User: The target is the C-type lectin domain of C-type lectin domain family 3 member A homolog, from Xenopus laevis. Here are the two sequences, each counted straight through from its first residue.
Target: IHKKCYLSFEETKHFHEANEDCIAKGGTLAIPRDSEENNALRDYGKKSLHGSGEFWLGINDMVNEGKFVDVNGVAITYFNWERIPKGGKRKNCALLNQASQGKWVDEVCRSLKKYICE
Starting binder, a nanobody: EVQLVESGGGLVQAGDSLRLSCTASGRTLFNLLVAWFRQAPGKEREFVSVILVGDGVTDYADSVRGRFSISADSAKNTVYLQMNSLKPEDTAVYYCAVNTTLGLGYYYEPSQYDHWGQGTQVTVSS

Structure prediction before any mutation:
């Protein structure tokens, strides 16, 4: 069982700005490492961000499209995609989508989304 | 090195069903994109379906959506393509392909895949 402390933010930010805010507060954007953590993060976000919204995960493929890494550049081995990212659409950042019960969607990194720090 | 062997092809009538298998050796398919492509005579190899093994998320070409179903059995290191309501237009050599680089994008393009099986012939007569 993984124990993480989360802090959620209703203010929307671009991916990079959201992660910088988390860093300034001593953490990073939340990165679920397995299904248990994903479910915990989903449930926390549903309660703290009031329902079915999307929020940034600390996961992107900005450096090498198609190859997703965490915000420290480390390759991830746990995936929970709603649909396989297609590439070529400049959607290089990942969101957790409450409407799909915590599945991930890719999105343009400059989109304004709520976020959770861990 | 991973090797892929397709099986289950054959000659069938329009409306019939067929199940193709793609069995891997040398490496687990877990966490890899595995796709089926097909090539009809005189045509380019075209995307049919893909699965991210482990995650289980799939996609299909529009021409087969609702008729074909891709699945995986991790214990057997095997991916299946269940083909229902077959049409003469489905006649092709079917290839299984895997992307071992953990890249996810562009999964509908043959160039995304670094290992390919030898193919299995499916012929659908009217």
Every structure and every binding effect we discuss is computed from models, not measured. The first variant changes three neighbors in the binder's third binding loop, CDR3: glycine 105 to aspartate, tyrosine 106 to glycine and tyrosine 107 to tryptophan. How does it do?

Reply: Predicted affinity falls sharply, so the starting design stays the best so far. There, the binder's Tyr106 hydrogen-bonds to target Glu65 and packs against Glu65, Gly87 and Gly88, while Tyr107 packs on Ile84 and Lys86. With the changes, the model finds no dependable placement. Losing the whole Tyr106 side chain probably hurts, but the three changes can't be separated.

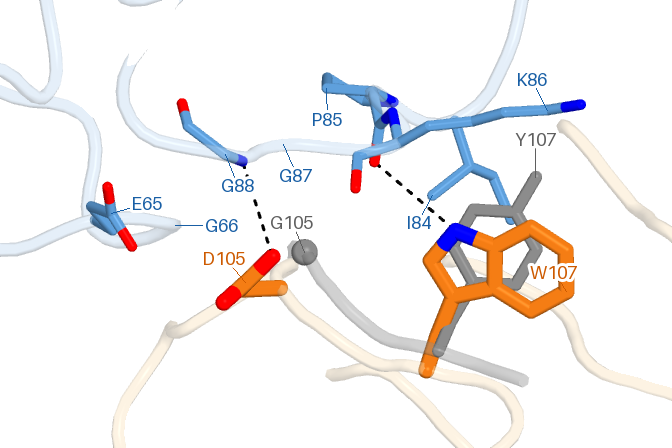
Glycine 105 to aspartate and tyrosine 107 to tryptophan, with the old side chains gray, the new ones orange and target residues including Ile84, Lys86 and Gly87 blue. In every panel, a dashed line is a polar contact in that particular model; the text follows the consensus of the predictions, so the two can differ.

User: What about CDR2, with valine 50 to phenylalanine, leucine 52 to phenylalanine and aspartate 59 to glutamate?

Reply: This variant is also predicted to bind far more weakly, and it is set aside. In the best design so far, Val50 packs on target Ile84 and Leu52 on target Phe79, while Asp59 only grazes Lys86. The variant has no reliable modelled pose. Two larger rings may crowd a space that smaller side chains fill, though that is an inference about the set.

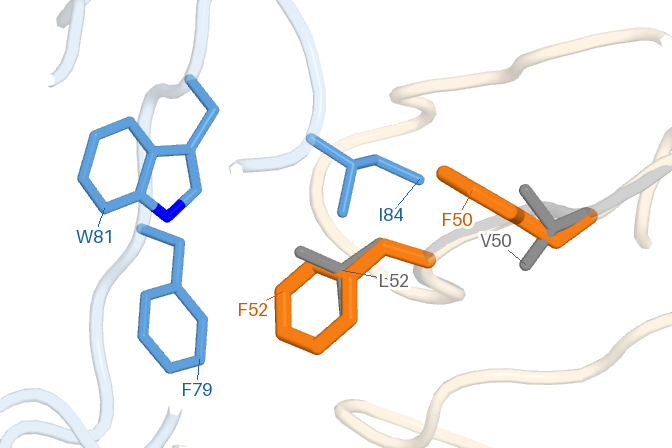
Valine 50 to phenylalanine and leucine 52 to phenylalanine, laid onto the earlier design's pose, near target Phe79, Trp81 and Ile84.

User: Next, one change in each loop: asparagine 31 to tyrosine in CDR1, aspartate 55 to asparagine in CDR2 and glycine 103 to phenylalanine in CDR3.

Reply: By the model, this one is more likely to bind, and all three changes are carried forward. Asn31 had a hydrogen bond to the backbone of target Thr77; Tyr31 instead packs on Tyr78 and Phe79. Asn55 keeps its side-chain hydrogen bonds to the backbone of Asn80 and Trp81. Phe103 packs on Glu65, Gly66 and Lys67, which Gly103 hardly reached, and the binder's Asp59 now forms a salt bridge with target Lys86. The added aromatic surface likely helps, but no single change can claim the gain.

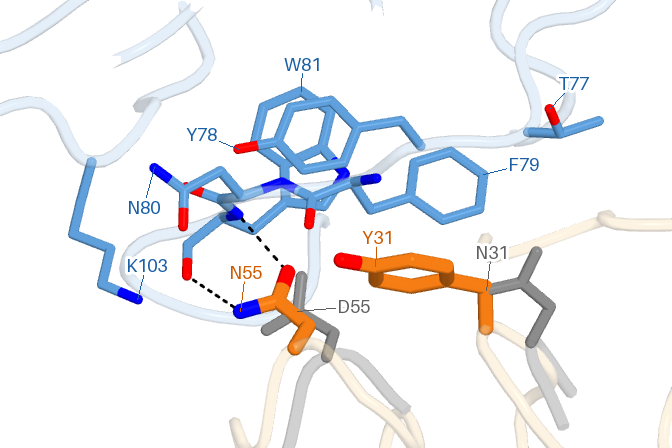
Asparagine 31 to tyrosine and aspartate 55 to asparagine, beside target Tyr78, Phe79, Asn80 and Trp81.

User: From there, phenylalanine 30 to asparagine in CDR1, with leucine 102 to tyrosine and glycine 105 to serine in CDR3?

Reply: Predicted affinity rises again, and this becomes the best design so far. Tyr102 packs on target Thr77 and Phe79, where Leu102 made only glancing contact. Position 30 has no steady target contact before or after, and Ser105 touches the target as lightly as Gly105 did. The larger aromatic side chain at 102 is the clearest visible gain, though the trio was tested together.

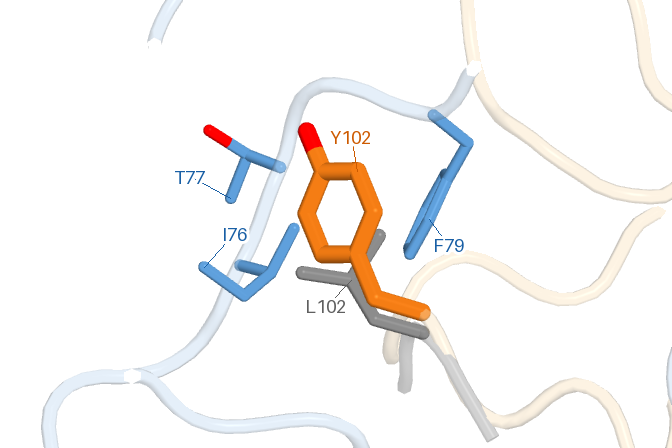
Leucine 102 to tyrosine, near target Ile76, Thr77 and Phe79.

User: Now tyrosine 31 to asparagine, leucine 52 to serine and tyrosine 102 to lysine.

Reply: The model expects much weaker binding, so none of these is kept. Tyr31, Leu52 and Tyr102 all pack on target Phe79 in the best design so far, and the variant has no trustworthy pose. Replacing three side chains that cover one aromatic residue with polar or charged ones plausibly strips away nonpolar contact.

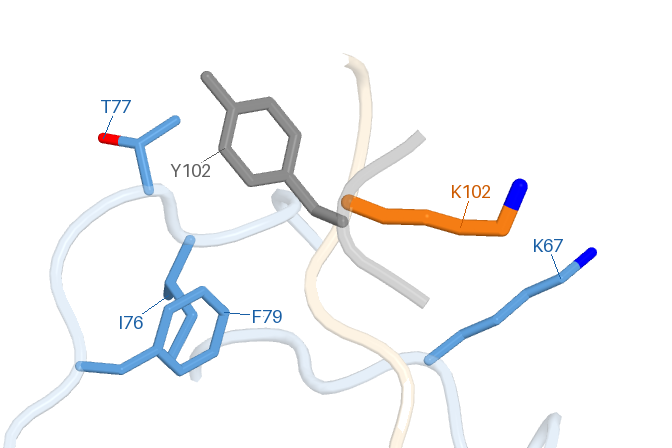
Tyrosine 102 to lysine, with target Lys67, Thr77 and Phe79.

User: And leucine 33 to lysine in CDR1, with leucine 52 to asparagine and asparagine 55 to aspartate in CDR2?

Reply: It is far less likely to bind, by the model, and the best design so far stands. Leu33 packs on target Ile84, Leu52 on Phe79, and Asn55 on Phe79 and Asn80. None of this survives in a confident pose. Putting a charge and a polar group where two leucines meet nonpolar residues is a likely problem; the share due to Asp55 is unknown.

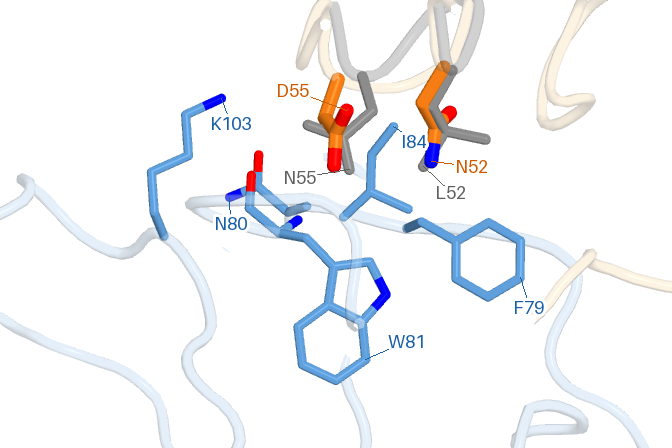
Leucine 52 to asparagine and asparagine 55 to aspartate, laid onto the earlier design's pose, near target Phe79, Asn80 and Trp81.

User: A single change next: leucine 104 to valine, in CDR3.

Reply: This variant is predicted to bind more tightly, and Val104 is carried forward. The contacts look surprising: Leu104 packed on target Phe68, Phe79, Trp81 and Pro85, whereas Val104 only brushes Gly66 and Lys67. Around it, however, Phe103 now packs on Phe68, Phe79, Ile84 and Pro85, and Tyr102 reaches Lys67 and Val69. The smaller valine may let its neighbors settle differently, but the contacts don't prove that.

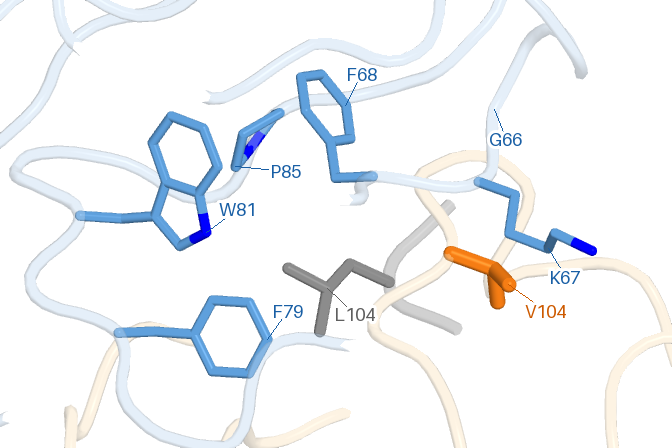
Leucine 104 to valine, beside target Gly66, Phe68, Phe79, Trp81 and Pro85.

User: Staying in CDR3: tyrosine 102 to phenylalanine, phenylalanine 103 to tryptophan and tyrosine 106 to alanine.

Reply: Predicted affinity drops a long way, and the changes are dropped too. The modelled pose shifts. Trp103 packs on target Gly66 and Lys67 instead of the nonpolar group Phe103 covered, and Ala106 barely meets Lys86, where Tyr106 packed on Glu65, Gly66, Gly87 and Gly88. The salt bridge from Asp59 to Lys86 also goes. Alanine is probably too small to replace Tyr106, but the three changes share the result.

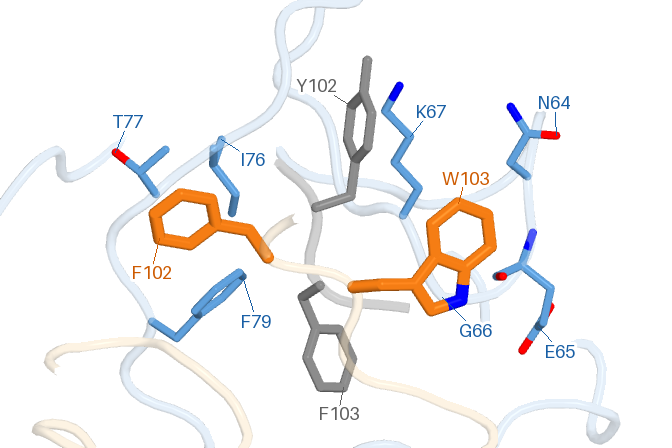
Tyrosine 102 to phenylalanine and phenylalanine 103 to tryptophan, near target Glu65, Gly66, Lys67 and Phe79.

User: How about tyrosine 31 to lysine, leucine 33 to tyrosine and serine 105 to threonine?

Reply: Much weaker binding is predicted, and the best design so far is unchanged. In it, Tyr31 packs on target Thr77, Tyr78 and Phe79, and Ser105 shares backbone hydrogen bonds with Gly66 and Gly87 while packing on Pro85 and Lys86. The variant yields no dependable pose. Lysine lacks the ring of Tyr31, a plausible part of the loss.

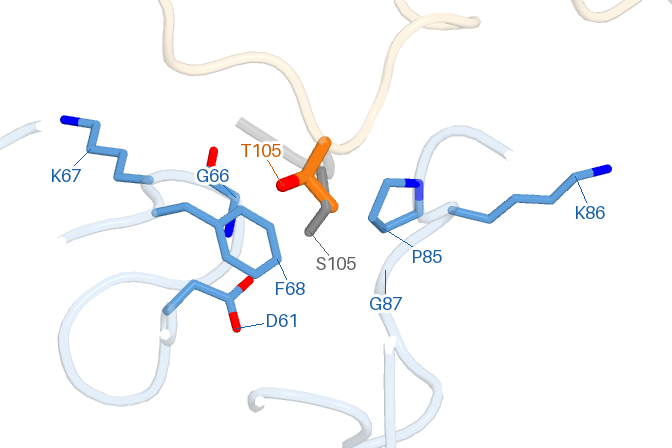
Serine 105 to threonine, with target Gly66, Pro85, Lys86 and Gly87.

User: What does tyrosine 106 to glycine do by itself?

Reply: It is predicted to bind more weakly, a plain loss rather than a drastic one, so Tyr106 stays. Here the effect belongs to one change. Tyr106 packs on target Glu65, Gly66, Gly87 and Gly88, and its side chain hydrogen-bonds to the backbone of Gly88. Gly106 has no steady contact. With no side chain, glycine can supply neither.

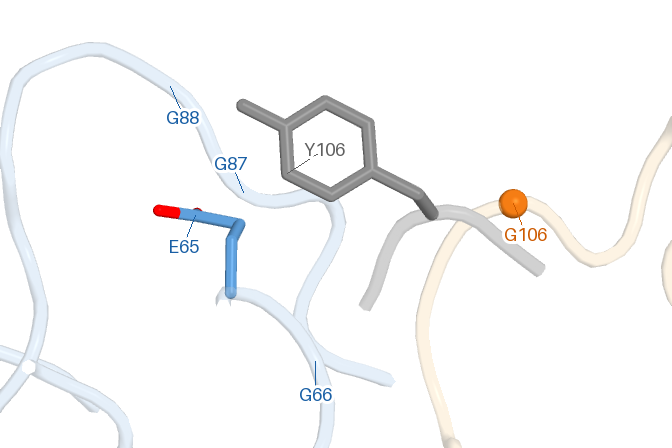
Tyrosine 106 to glycine, beside target Glu65, Gly66, Gly87 and Gly88.

User: And that same change together with tyrosine 31 to asparagine and valine 104 to threonine?

Reply: The model puts this variant far below the best design so far, which remains in place. Asn31 keeps contact with target Thr77 but loses Tyr78 and Phe79. Thr104 gains hydrogen bonds with Gly66 and packs on Pro85, yet Gly106 only skims Lys86. Losing two tyrosine side chains probably outweighs the new contacts, while the effect of Thr104 alone stays open.

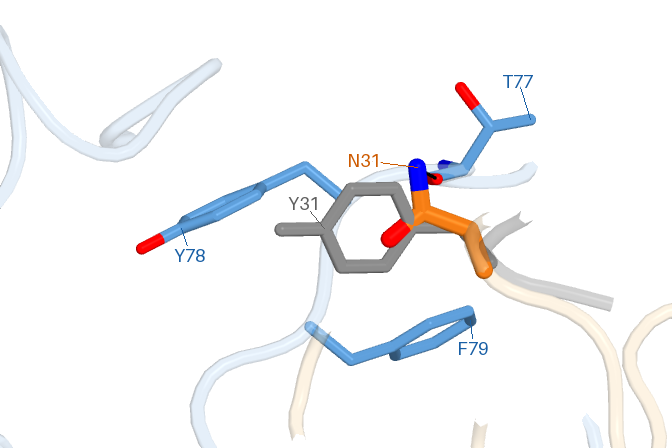
Tyrosine 31 to asparagine, near target Thr77, Tyr78 and Phe79.

User: Next, leucine 33 to isoleucine, tyrosine 106 to asparagine and tyrosine 108 to phenylalanine.

Reply: Expected binding is far weaker, and nothing is carried forward. Ile33 does pack on target Ile84, which Leu33 barely met. But Asn106 just touches Gly87, Phe108 loses the packing Tyr108 had on Lys86, and Leu52 and Asn55 no longer pack on Phe79. Asparagine is polar but much smaller than tyrosine, which may be why it can't cover the same ground.

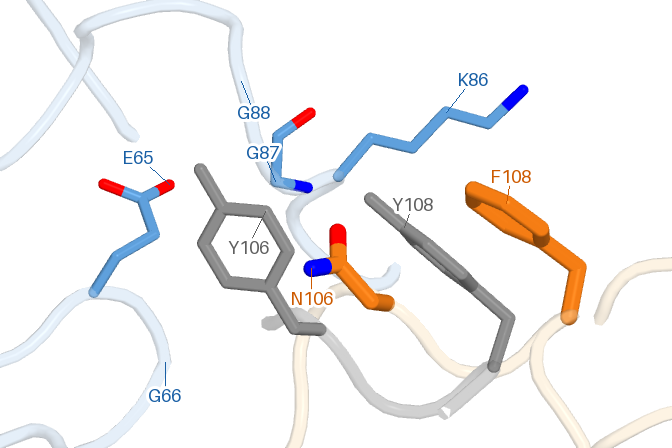
Tyrosine 106 to asparagine and tyrosine 108 to phenylalanine, with target Glu65, Lys86, Gly87 and Gly88.

User: Tyrosine 31 to arginine, aspartate 59 to threonine and tyrosine 106 to glutamine?

Reply: Again the prediction is much weaker binding, and the best design so far holds. The pose moves. Arg31 only grazes target Thr77 and Tyr78, Thr59 can't keep the salt bridge with Lys86 because it has no charge, and Gln106 is left with a backbone hydrogen bond to Lys86. That lost charge pair is a reasonable contributor, not an isolated cause.

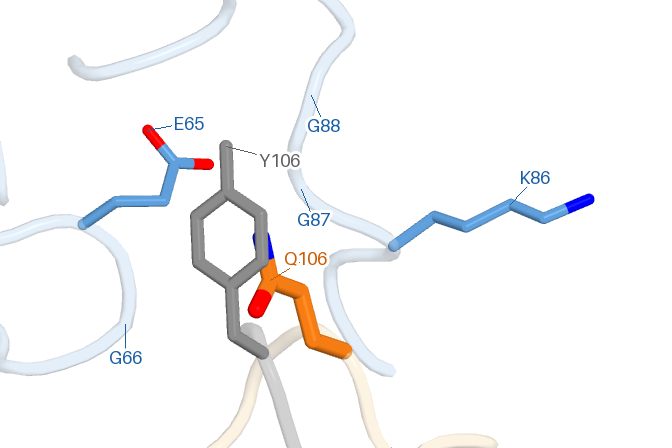
Tyrosine 106 to glutamine, near target Glu65, Lys86, Gly87 and Gly88.

User: Now tyrosine 31 to leucine, valine 57 to methionine and valine 104 to histidine.

Reply: This one is far less likely to bind, by the model, and is not kept. Tyr31 packs on target Thr77, Tyr78 and Phe79; Val57, in CDR2, packs on Trp81, Arg83 and Ile84; Val104 makes only slight contact. With no reliable pose for the variant, the contacts can't say which change matters most. Leucine is nonpolar but not aromatic, so it may not replace Tyr31.

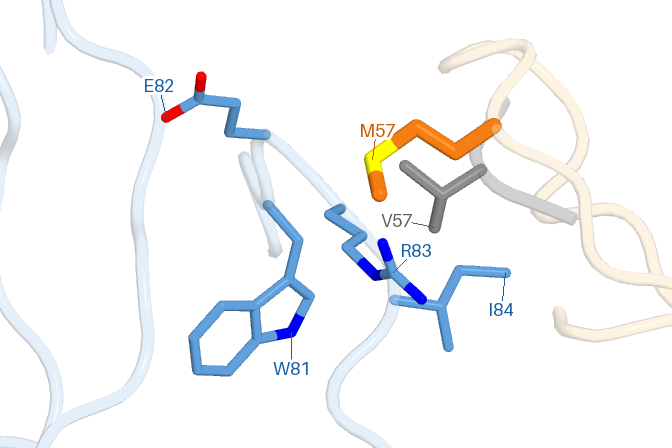
Valine 57 to methionine, beside target Trp81, Arg83 and Ile84.

User: And tyrosine 106 to tryptophan, tyrosine 107 to leucine and tyrosine 108 to glutamine?

Reply: Predicted affinity falls steeply, so the best design so far is kept. Trp106 packs only on target Gly87, Leu107 keeps Ile84 but loses Lys86, and Gln108 has no steady contact. Tyr31 and Asn55 also lose their packing on Phe79. Tryptophan is large and aromatic, so bulk alone doesn't seem to replace Tyr106, though its neighbors changed as well.

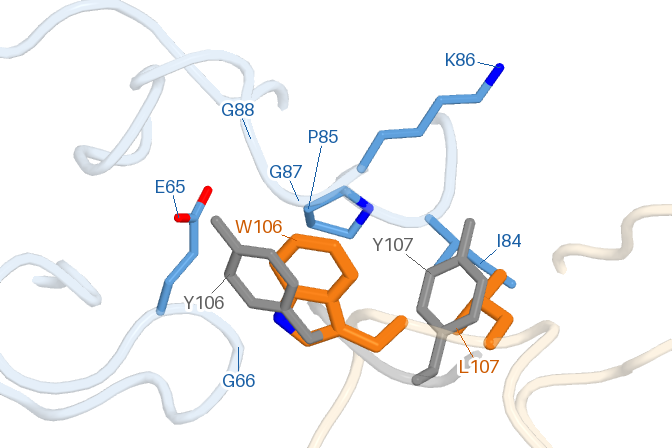
Tyrosine 106 to tryptophan and tyrosine 107 to leucine, near target Glu65, Ile84, Lys86, Gly87 and Gly88.

User: That was the last variant. Which design comes out on top?

Reply: The one completed by leucine 104 to valine. It carries Asn30, Tyr31, Asn55, Tyr102, Phe103, Val104 and Ser105, and is predicted to bind far more tightly than the starting design.
Final binder: EVQLVESGGGLVQAGDSLRLSCTASGRTLNYLLVAWFRQAPGKEREFVSVILVGNGVTDYADSVRGRFSISADSAKNTVYLQMNSLKPEDTAVYYCAVNTTYFVSYYYEPSQYDHWGQGTQVTVSS

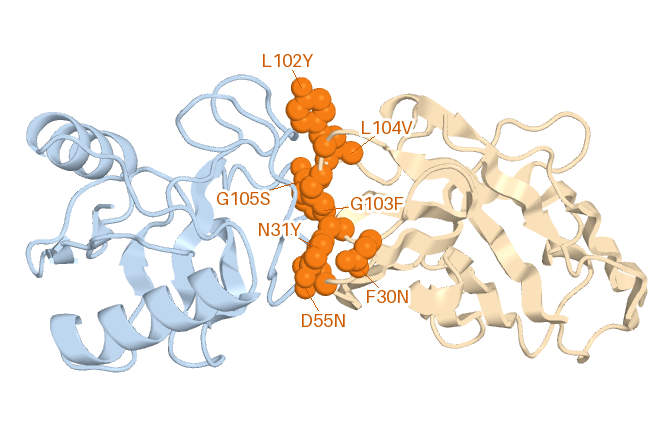
The whole final complex, target pale blue and binder pale orange, with the side chains that differ from the start as orange spheres.

User: So what does this target want from a binder?

Reply: The predictions favor a mostly aromatic and nonpolar surface laid over target loop residues 65 to 69 and 77 to 88, with a few well-placed polar contacts. At 31, tyrosine covers Thr77, Tyr78 and Phe79; asparagine, lysine, arginine and leucine all appear in losing variants. Leu52 and Val57 supply nonpolar contact in CDR2, Asn55 bonds to the target's backbone at Trp81, and Asp59 offers a negative charge to Lys86.

In CDR3, Tyr102 and Phe103 provide aromatic packing, small Ser105 sits against Gly66 and Gly87, and Tyr107 and Tyr108 pack around Lys86. The firmest lessons come from single changes: valine is favored over leucine at 104, and tyrosine over glycine at 106. Alanine, asparagine, glutamine and tryptophan at 106 also sit in losing variants, always with other changes.

What to avoid, then, is trimming Tyr106, putting polar or charged groups in place of Leu52, or giving up the ring at 31. Except at 104 and 106, these remain inferences from combined changes, and whether any of these designs really binds is unknown.